A phenylalanine at the end of a helix marks this site on a CUT domain-containing protein from Lophotrochozoa, with other aromatic and aliphatic side chains nearby. The binder is a nanobody. Every structure and binding effect described here is a computed estimate that experiments would still have to confirm.

Target sequence: QQHLEAHLNISTEELVKRVREFLGRFSISQRLFGEKVLGLSQGSVSDLLARPKPWCVLTQKGREPFARMKMFLEDQDG

Starting nanobody: QVQLQESGGGLVQPGGSLRLSCAASGFTISKNALSWVRQAPGEGREWVSGILISLDATDYADSVKGRFTIARDNVKNTLYLLMDSLKSDDTAVYYCAKGTRYIPEDFEKHIDSWGQGTQVTVSS

The predicted pose of the binder on its target:
């Protein structure tokens, strides 16, 4: 369930943009978001949010944080 | 339309326990930052605890750490404050508040809705 089928037109840049907006709105650190949502260290979160690679060039492992962002953001919208 | 209704206050002996409830309507608590703020007679407002439910992130004032627990029930759309080891210094009106921050820095600036408050009295 946490790895819901993420179809197709995933824009990693758009996901990161929406995550940054959420973090700003609630004054949440990247460290906390990485820990609670992504399972990543602060350094990994910082790099991923600063320079997201396109979905199509990512490995399965590299896609996992973005899939988690998408699931998180969908829960916020719904 | 947004309403916060506190309950569960009362008179308690030092060392006692209380559970405060805050029933929310007009918004979904799981998508917001919520906090408990108290005010003793003749004093300013003191931030007590906050939660950002979507991340399960909590924070507490030093004066209540280890004694108070902020909790929630998303199905009932209700926030709780579990208060243990109560002291006379905890006597105050306790307010539930909705806003955009779960931390104490500038908390009043970031609160957009307040409940009516519930009185907690710890008699020595």
């Amino acid at each position: 369930q946490q790895h819901l089928e993420a179809h197709l037109n995933i824009s990693t840049e758009e996901l990161v943009k929406r995550v940054r907006e959420f973090l700003g709105r609630f004054s949440i650190s990247q460290r906390l978001f990485g820990e609670k949502v992504l399972g990543l260290s602060q350094g990994s979160v910082s790099d991923l949010l600063a320079r997201p690679k396109p979905w199509c060039v990512l490995t399965q492992k590299g896609r996992e944080p973005f899939a988690r962002m998408k699931m998180f953001l969908e829960d916020q919208d719904g | 339309q947004v309403q916060l209704q506190e309950s569960g206050g009362g008179l308690v002996q030092p060392g006692g326990s209380l559970r405060l409830s805050c029933a929310a309507s007009g918004f979904t608590i799981s998508k917001n930052a919520l906090s408990w703020v108290r005010q003793a007679p003749g004093e300013g407002r003191e931030w007590v605890s906050g939660i950002l439910i979507s991340l399960d992130a909590t924070d507490y004032a030093d004066s209540v750490k280890g004694r108070f627990t902020i909790a929630r029930d998303n199905v009932k759309n209700t926030l709780y404050l579990l208060m243990d080891s109560l002291k006379s210094d905890d006597t105050a009106v306790y307010y539930c508040a909705k806003g955009t921050r779960y931390i104490p820095e500038d908390f009043e600036k970031h609160i957009d809705s307040w409940g009516q408050g519930t009185q907690v009295t710890v008699s020595s």

Numbering runs sequentially along each chain, with no antibody scheme. At the start, the nanobody's CDR2 loop lies against target Phe22, Phe26, Ile28 and Phe72, while CDR1 and CDR3 add hydrogen bonds. Each mutant is made from the best design so far, the incumbent, and compared with it.

Q: CDR1's Ala33 rests against target Phe26. What does Ala33Asp do?

A: Computed binding goes down, and the mutant has no reliable pose. A carboxylate is probably costly to strip of water beside an aromatic ring.

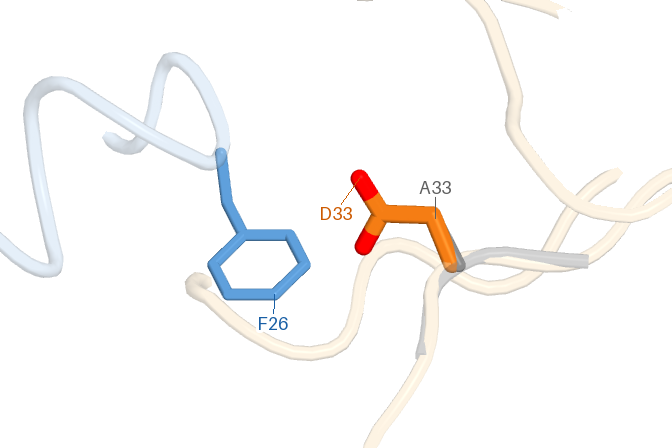
Ala33Asp is overlaid on the earlier pose beside target Phe26, with the old side chain gray, the new one orange and the target blue. The close-ups each come from a single predicted structure, whose polar contacts are dashed; the description keeps to bonds found in a majority of the models.

Q: In CDR1, Lys31 hydrogen-bonds to the backbone of target Gly78, and Asn32 grazes target Phe26. How do Lys31Asn and Asn32Gly fare together?

A: Computed binding goes down, with the placement left uncertain. Asparagine may be too short for lysine's bond, or glycine may loosen the loop; the effects cannot be separated.

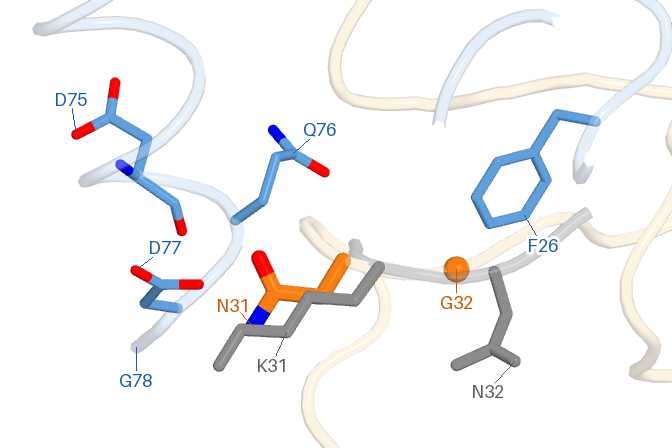
Lys31Asn and Asn32Gly appear with target Phe26 and Asp75 through Gly78.

Q: Leu52 in CDR2 lies against target Phe26 and Ile28. What comes of Leu52Ile?

A: Computed binding holds about level, and the incumbent stays. The mutant's contacts cannot be assigned with confidence, but similar size and hydrophobicity plausibly let one isomer stand in for the other.

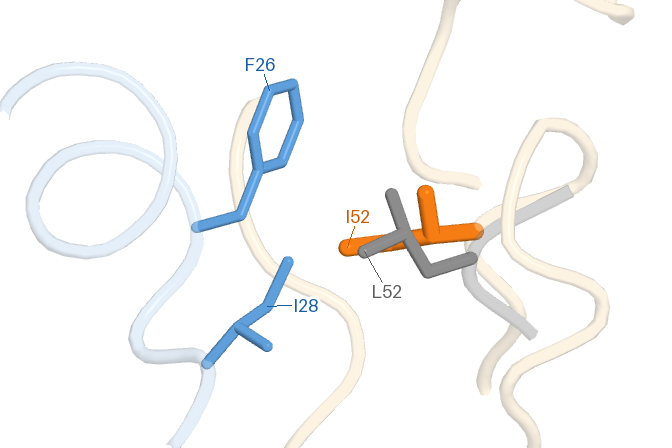
Leu52Ile is shown with target Phe26 and Ile28.

Q: What about Leu52Gln, beside the same target residues?

A: Here computed binding goes down. No dependable pose emerges, though a polar amide would be expected to suit these nonpolar neighbours less well than leucine or isoleucine.

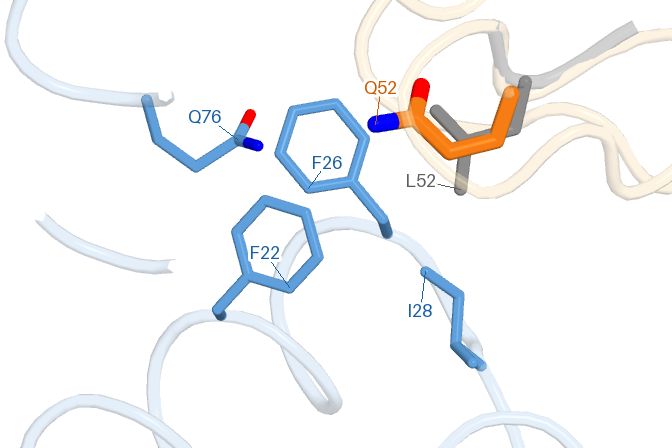
Leu52Gln appears with target Phe22, Phe26, Ile28 and Gln76.

Q: Tyr102 in CDR3 only brushes target Leu32. What is the effect of Tyr102Leu?

A: Computed binding goes down, and the complex is not confidently placed. So light a contact does not explain the loss; the ring may help shape CDR3.

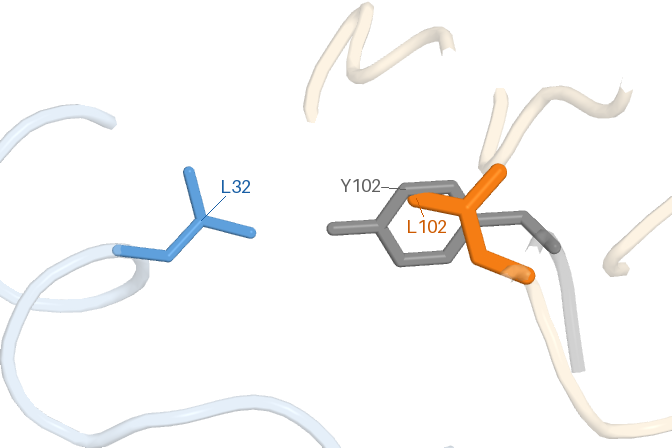
Tyr102Leu is overlaid on the earlier pose near target Leu32.

Q: Ser54 in CDR2 sits against target Phe72. What happens with Ser54Ala?

A: Computed binding goes up, and this mutant becomes the incumbent. Ala54 keeps the Phe72 contact. In CDR3, Arg101 gains a hydrogen bond to the backbone of target Arg25, and Tyr102 settles against target Ile28. Shedding a hydroxyl likely suits the aromatic surface and may let the nanobody seat more closely.

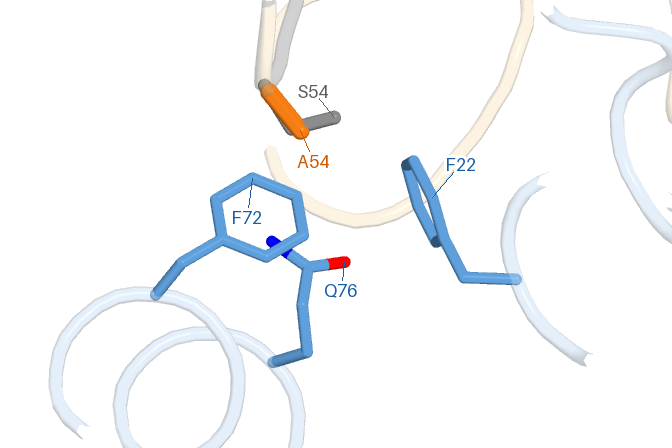
Ser54Ala is shown with target Phe22, Phe72 and Gln76.

Q: CDR2's Leu55 now nestles among target Phe22, Ile28, Leu32 and Phe72. How does Leu55His compare?

A: Computed binding goes down sharply, leaving no trustworthy pose. Histidine's flat, polar ring is probably a poor match for this hydrophobic pocket.

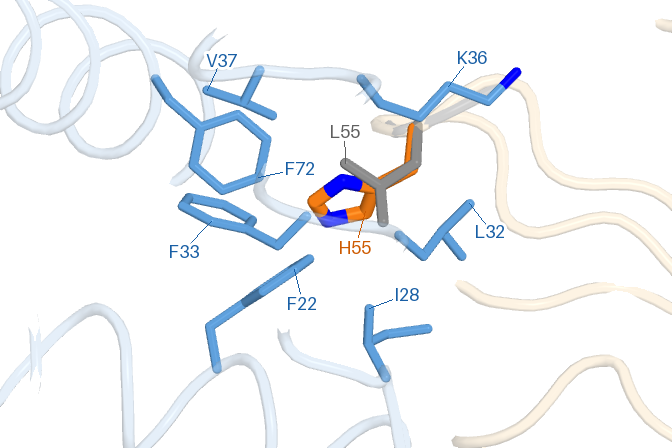
Leu55His is overlaid on the earlier pose among target Phe22, Ile28, Leu32 and Phe72.

Q: The backbone of CDR2's Asp56 hydrogen-bonds to target Lys36. Binder Arg101 lies against target Ser27 and bonds to it and to the Arg25 backbone. What follows from Asp56Gln with Arg101Asn?

A: Computed binding goes down a long way, and the new contacts are uncertain. Asparagine probably lacks the reach for arginine's bonds, although the edit at position 56 may contribute.

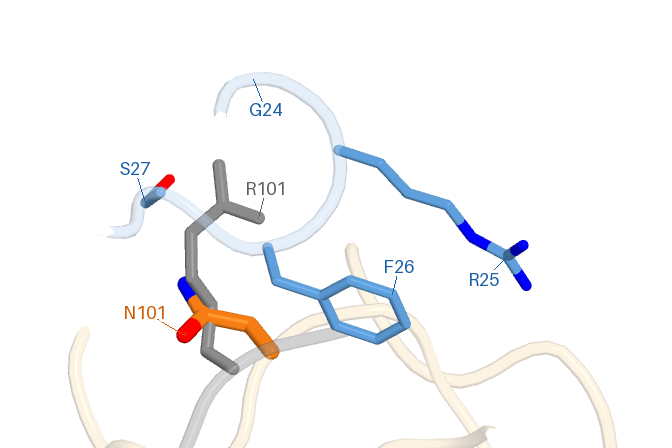
Arg101Asn appears with target Gly24, Arg25, Phe26 and Ser27.

Q: Binder Ala54 touches target Phe72, while binder Arg101 holds target Arg25 and Ser27. What if Ala54Ser is paired with Arg101Lys?

A: Computed binding goes down, without a clear pose. Restoring serine undoes an earlier gain, which could be reason enough. Lysine keeps the charge but lacks arginine's broad hydrogen-bonding group, and its share of the loss is unknown.

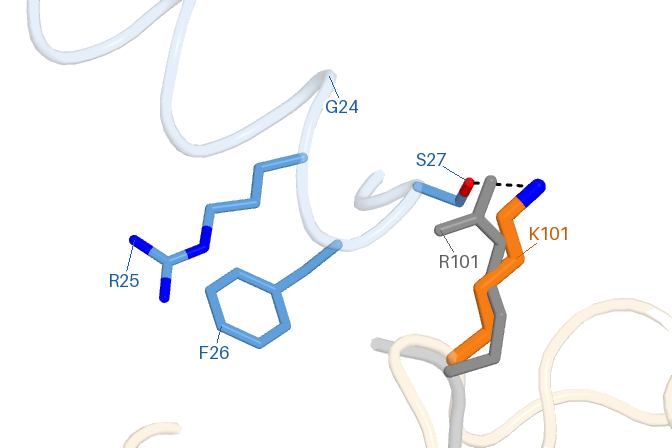
Arg101Lys is shown beside target Gly24 through Ser27.

Q: What does Leu55Ile do where the binder's leucine meets target Phe22, Ile28, Leu32 and Phe72?

A: Computed binding goes up, and Ile55 joins Ala54 in the incumbent. Isoleucine keeps those contacts and adds target Val37, although binder Arg101 loses its hydrogen bond to target Ser27. Branching nearer the backbone seems to fit the pocket better.

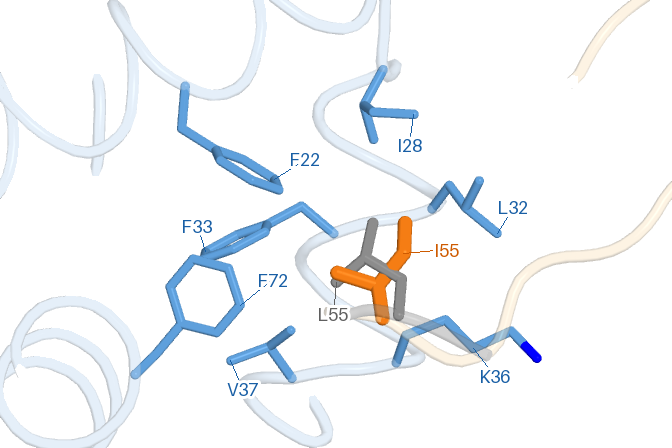
Leu55Ile appears among target Phe22, Ile28, Leu32, Val37 and Phe72.

Q: CDR2's Ala57 skims target Leu32, and binder Arg101 still touches target Ser27 and bonds to the Arg25 backbone. How do Ala57Asp and Arg101Tyr fare?

A: Computed binding goes down steeply, with no convincing placement. A charge near leucine could be unfavorable, as could losing arginine's bond, but this mutant isolates neither.

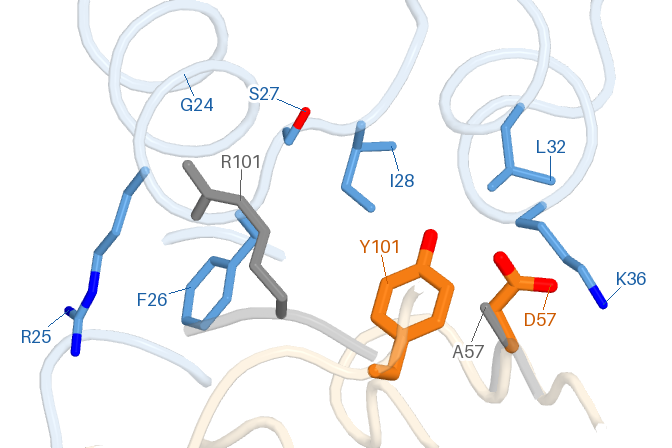
Ala57Asp and Arg101Tyr are overlaid on the earlier pose with target Gly24 through Ile28, Leu32 and Lys36.

Q: In CDR3, Gly99 just reaches target Phe26, and Pro104 makes no lasting target contact. What comes of Gly99Gln with Pro104Ser?

A: Computed binding goes up, and both edits pass into the incumbent. Neither new residue touches the target consistently. However, binder Arg101 now bonds to the backbone of target Gly24 and again to Ser27, and the backbone of binder Tyr102 bonds to that of target Phe26. The pair may reshape CDR3 so that its other residues meet the target better, though neither edit can be credited alone.

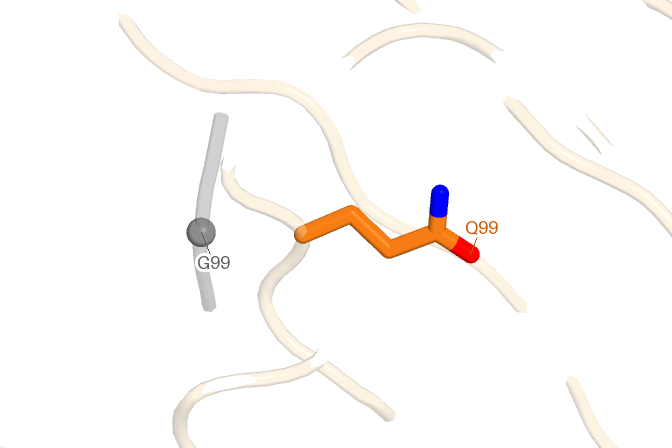
The binder's Gly99Gln edit is shown, with no target residue close enough to draw.

Q: Binder Ala54 now touches target Phe22 as well as Phe72. What is the effect of Ala54Ile?

A: Computed binding goes down by a wide margin. Isoleucine meets both rings and also target Gln76, but binder Lys31 loses its bond to the backbone of target Gly78. The added bulk probably pushes the nanobody out of its seat.

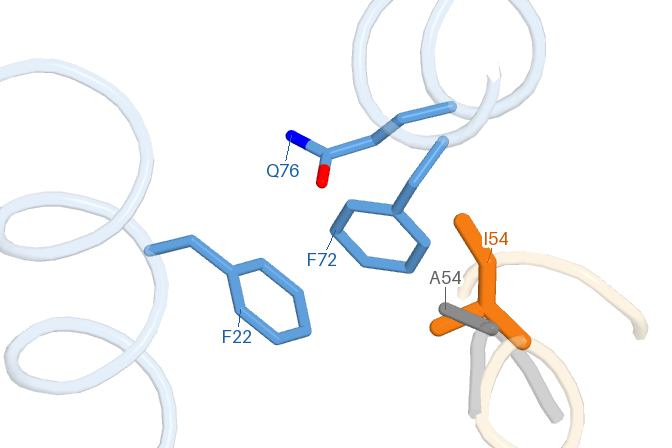
Ala54Ile appears with target Phe22, Phe72 and Gln76.

Q: Binder Ile55 now contacts target Phe22, Ile28, Leu32, Phe33, Val37 and Phe72. What does Ile55Leu do in this setting?

A: Computed binding goes down. Leucine trades target Val37 for Lys36, and the bond from binder Lys31 to target Gly78 disappears. Both directions of this swap favor isoleucine, suggesting that shape matters here as well as hydrophobicity.

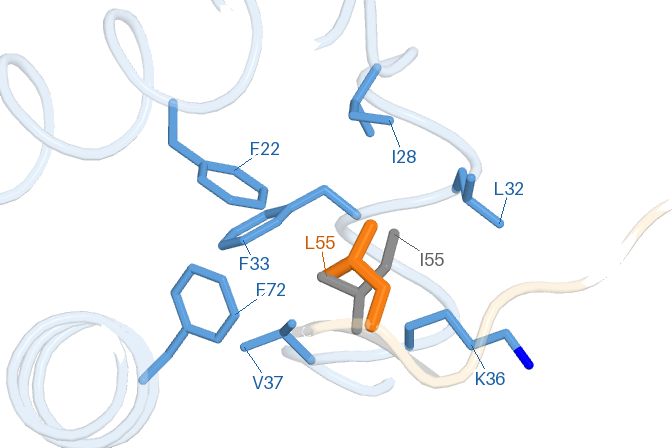
Ile55Leu is shown among target Phe22, Ile28, Leu32, Phe33, Lys36, Val37 and Phe72.

Q: With binder Leu52 now against target Phe22, Phe26 and Ile28, how does Leu52Gln fare in this incumbent?

A: Computed binding goes down again. Glutamine retains only Ile28, while binder Ala33 and Ala54 part from target Phe26 and Phe72, respectively. Binder Lys31 gives up its Gly78 bond and leans on target Phe22, Phe26 and Gln76. Leucine appears to hold the surrounding hydrophobic contacts together.

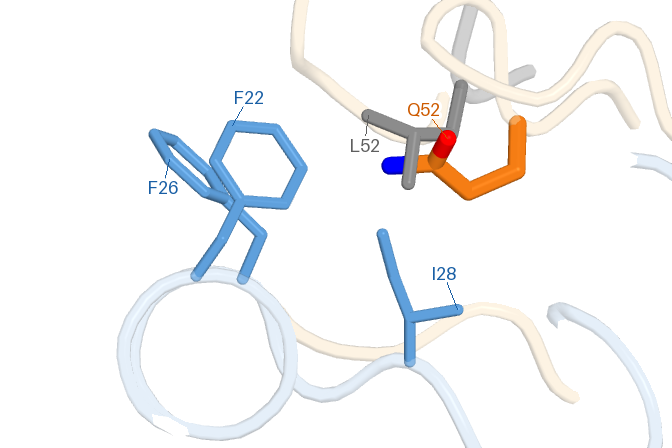
Leu52Gln appears beside target Phe22, Phe26 and Ile28.

Q: What happens with Ala54Asn, where the binder's methyl group meets target Phe22 and Phe72?

A: Computed binding goes down heavily. Asparagine keeps Phe22 and touches and hydrogen-bonds to target Gln76, but it loses Phe72, and binder Lys31 releases target Gly78. The new bond apparently cannot repay the cost of a larger, polar group in a tight space.

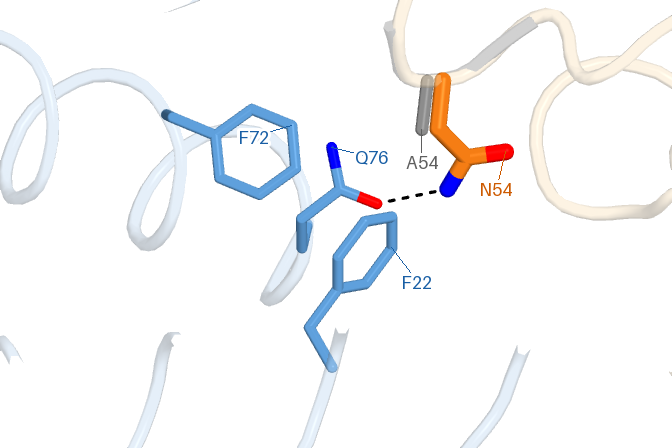
Ala54Asn is shown with target Phe22, Phe72 and Gln76.

Q: Binder Asp56 bonds through its backbone to target Lys36. What about Asp56Asn?

A: Computed binding is essentially unchanged, so the incumbent keeps aspartate. Asparagine makes only glancing contact with Lys36, which suggests that neither the bond nor the negative charge contributes much.

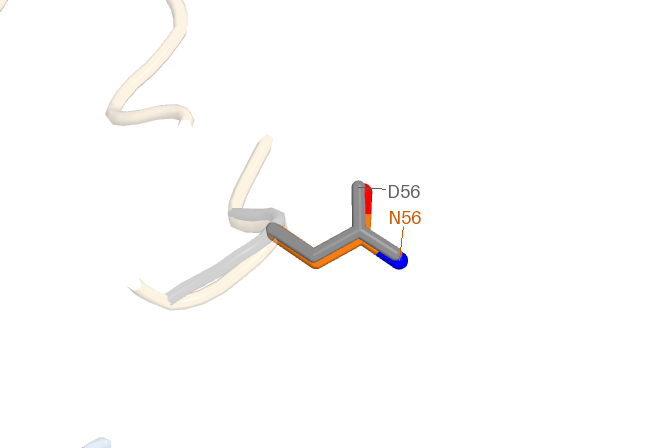
The binder's Asp56Asn edit is shown by itself.

Q: Binder Ile55 occupies the pocket lined by target Phe22, Ile28, Leu32, Phe33, Val37 and Phe72. What follows from Ile55Gly?

A: Computed binding goes down greatly, and no pose is predicted with confidence. Removing the side chain presumably leaves the pocket empty and makes CDR2 more flexible.

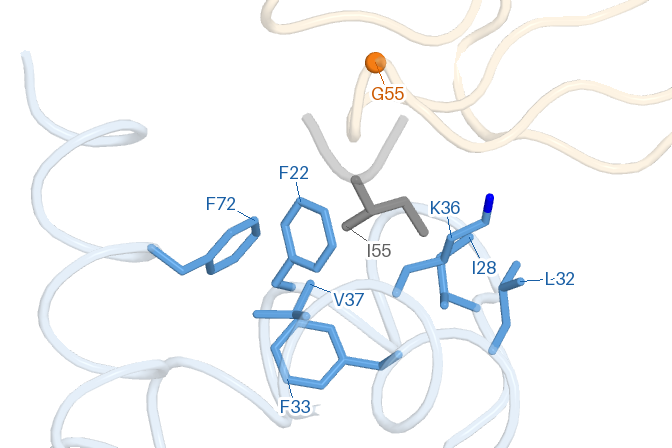
Ile55Gly is overlaid on the earlier pose among target Phe22, Ile28, Leu32, Phe33, Val37 and Phe72.

Q: Binder Arg101 rests on target Ser27, bonding to it and to the Gly24 backbone. What does Arg101Tyr do alone?

A: Computed binding goes down sharply, and the placement becomes unreliable. A rigid, neutral phenol probably cannot reproduce the hydrogen bonds of arginine's long side chain. This edit may thus account for much of the earlier loss alongside Ala57Asp.

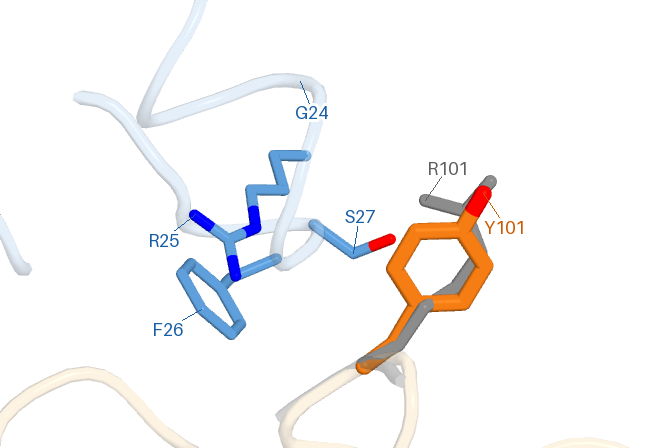
Arg101Tyr is overlaid on the earlier pose beside target Gly24 through Ser27.

The best design overall carries Ser54Ala, Leu55Ile, Gly99Gln and Pro104Ser. Its computed binding is far better than the starting nanobody's, and its interface is predicted with confidence.

Final nanobody: QVQLQESGGGLVQPGGSLRLSCAASGFTISKNALSWVRQAPGEGREWVSGILIAIDATDYADSVKGRFTIARDNVKNTLYLLMDSLKSDDTAVYYCAKQTRYISEDFEKHIDSWGQGTQVTVSS

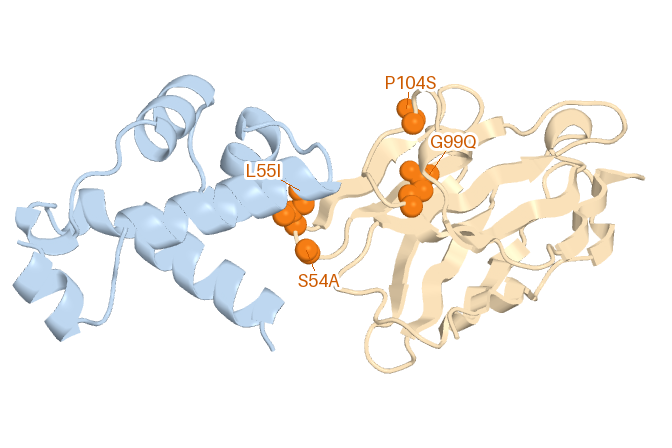
The whole final complex shows the target in pale blue and the binder in pale orange, with side chains that differ from the start as orange spheres.

Against this target, the predictions favor a closely fitted hydrophobic CDR2 flanked by hydrogen bonds. Binder position 55 fills the pocket formed by target Phe22, Ile28, Leu32, Phe33, Val37 and Phe72, where isoleucine does better than leucine, and histidine and glycine do very poorly. Position 54, against target Phe22 and Phe72, is best kept small and nonpolar, with alanine preferred to serine and strongly preferred to isoleucine or asparagine. Position 52 calls for an aliphatic side chain such as leucine over target Phe26 and Ile28, and position 33 favors alanine over aspartate.

Around that core, the predictions favor keeping binder Arg101 for its bonds to target Gly24 and Ser27, and binder Tyr102 along target Phe26, Ile28 and Leu32. Binder Lys31 reaches the backbone of target Gln76 and Gly78 and seems worth keeping, though it is never edited alone. Gln99 and Ser104 help as a pair, probably through the shape of CDR3, while position 56 accepts aspartate or asparagine. The things to avoid are polar or charged groups against the phenylalanines, bulk at 54, an unfilled pocket at 55 and tyrosine at 101.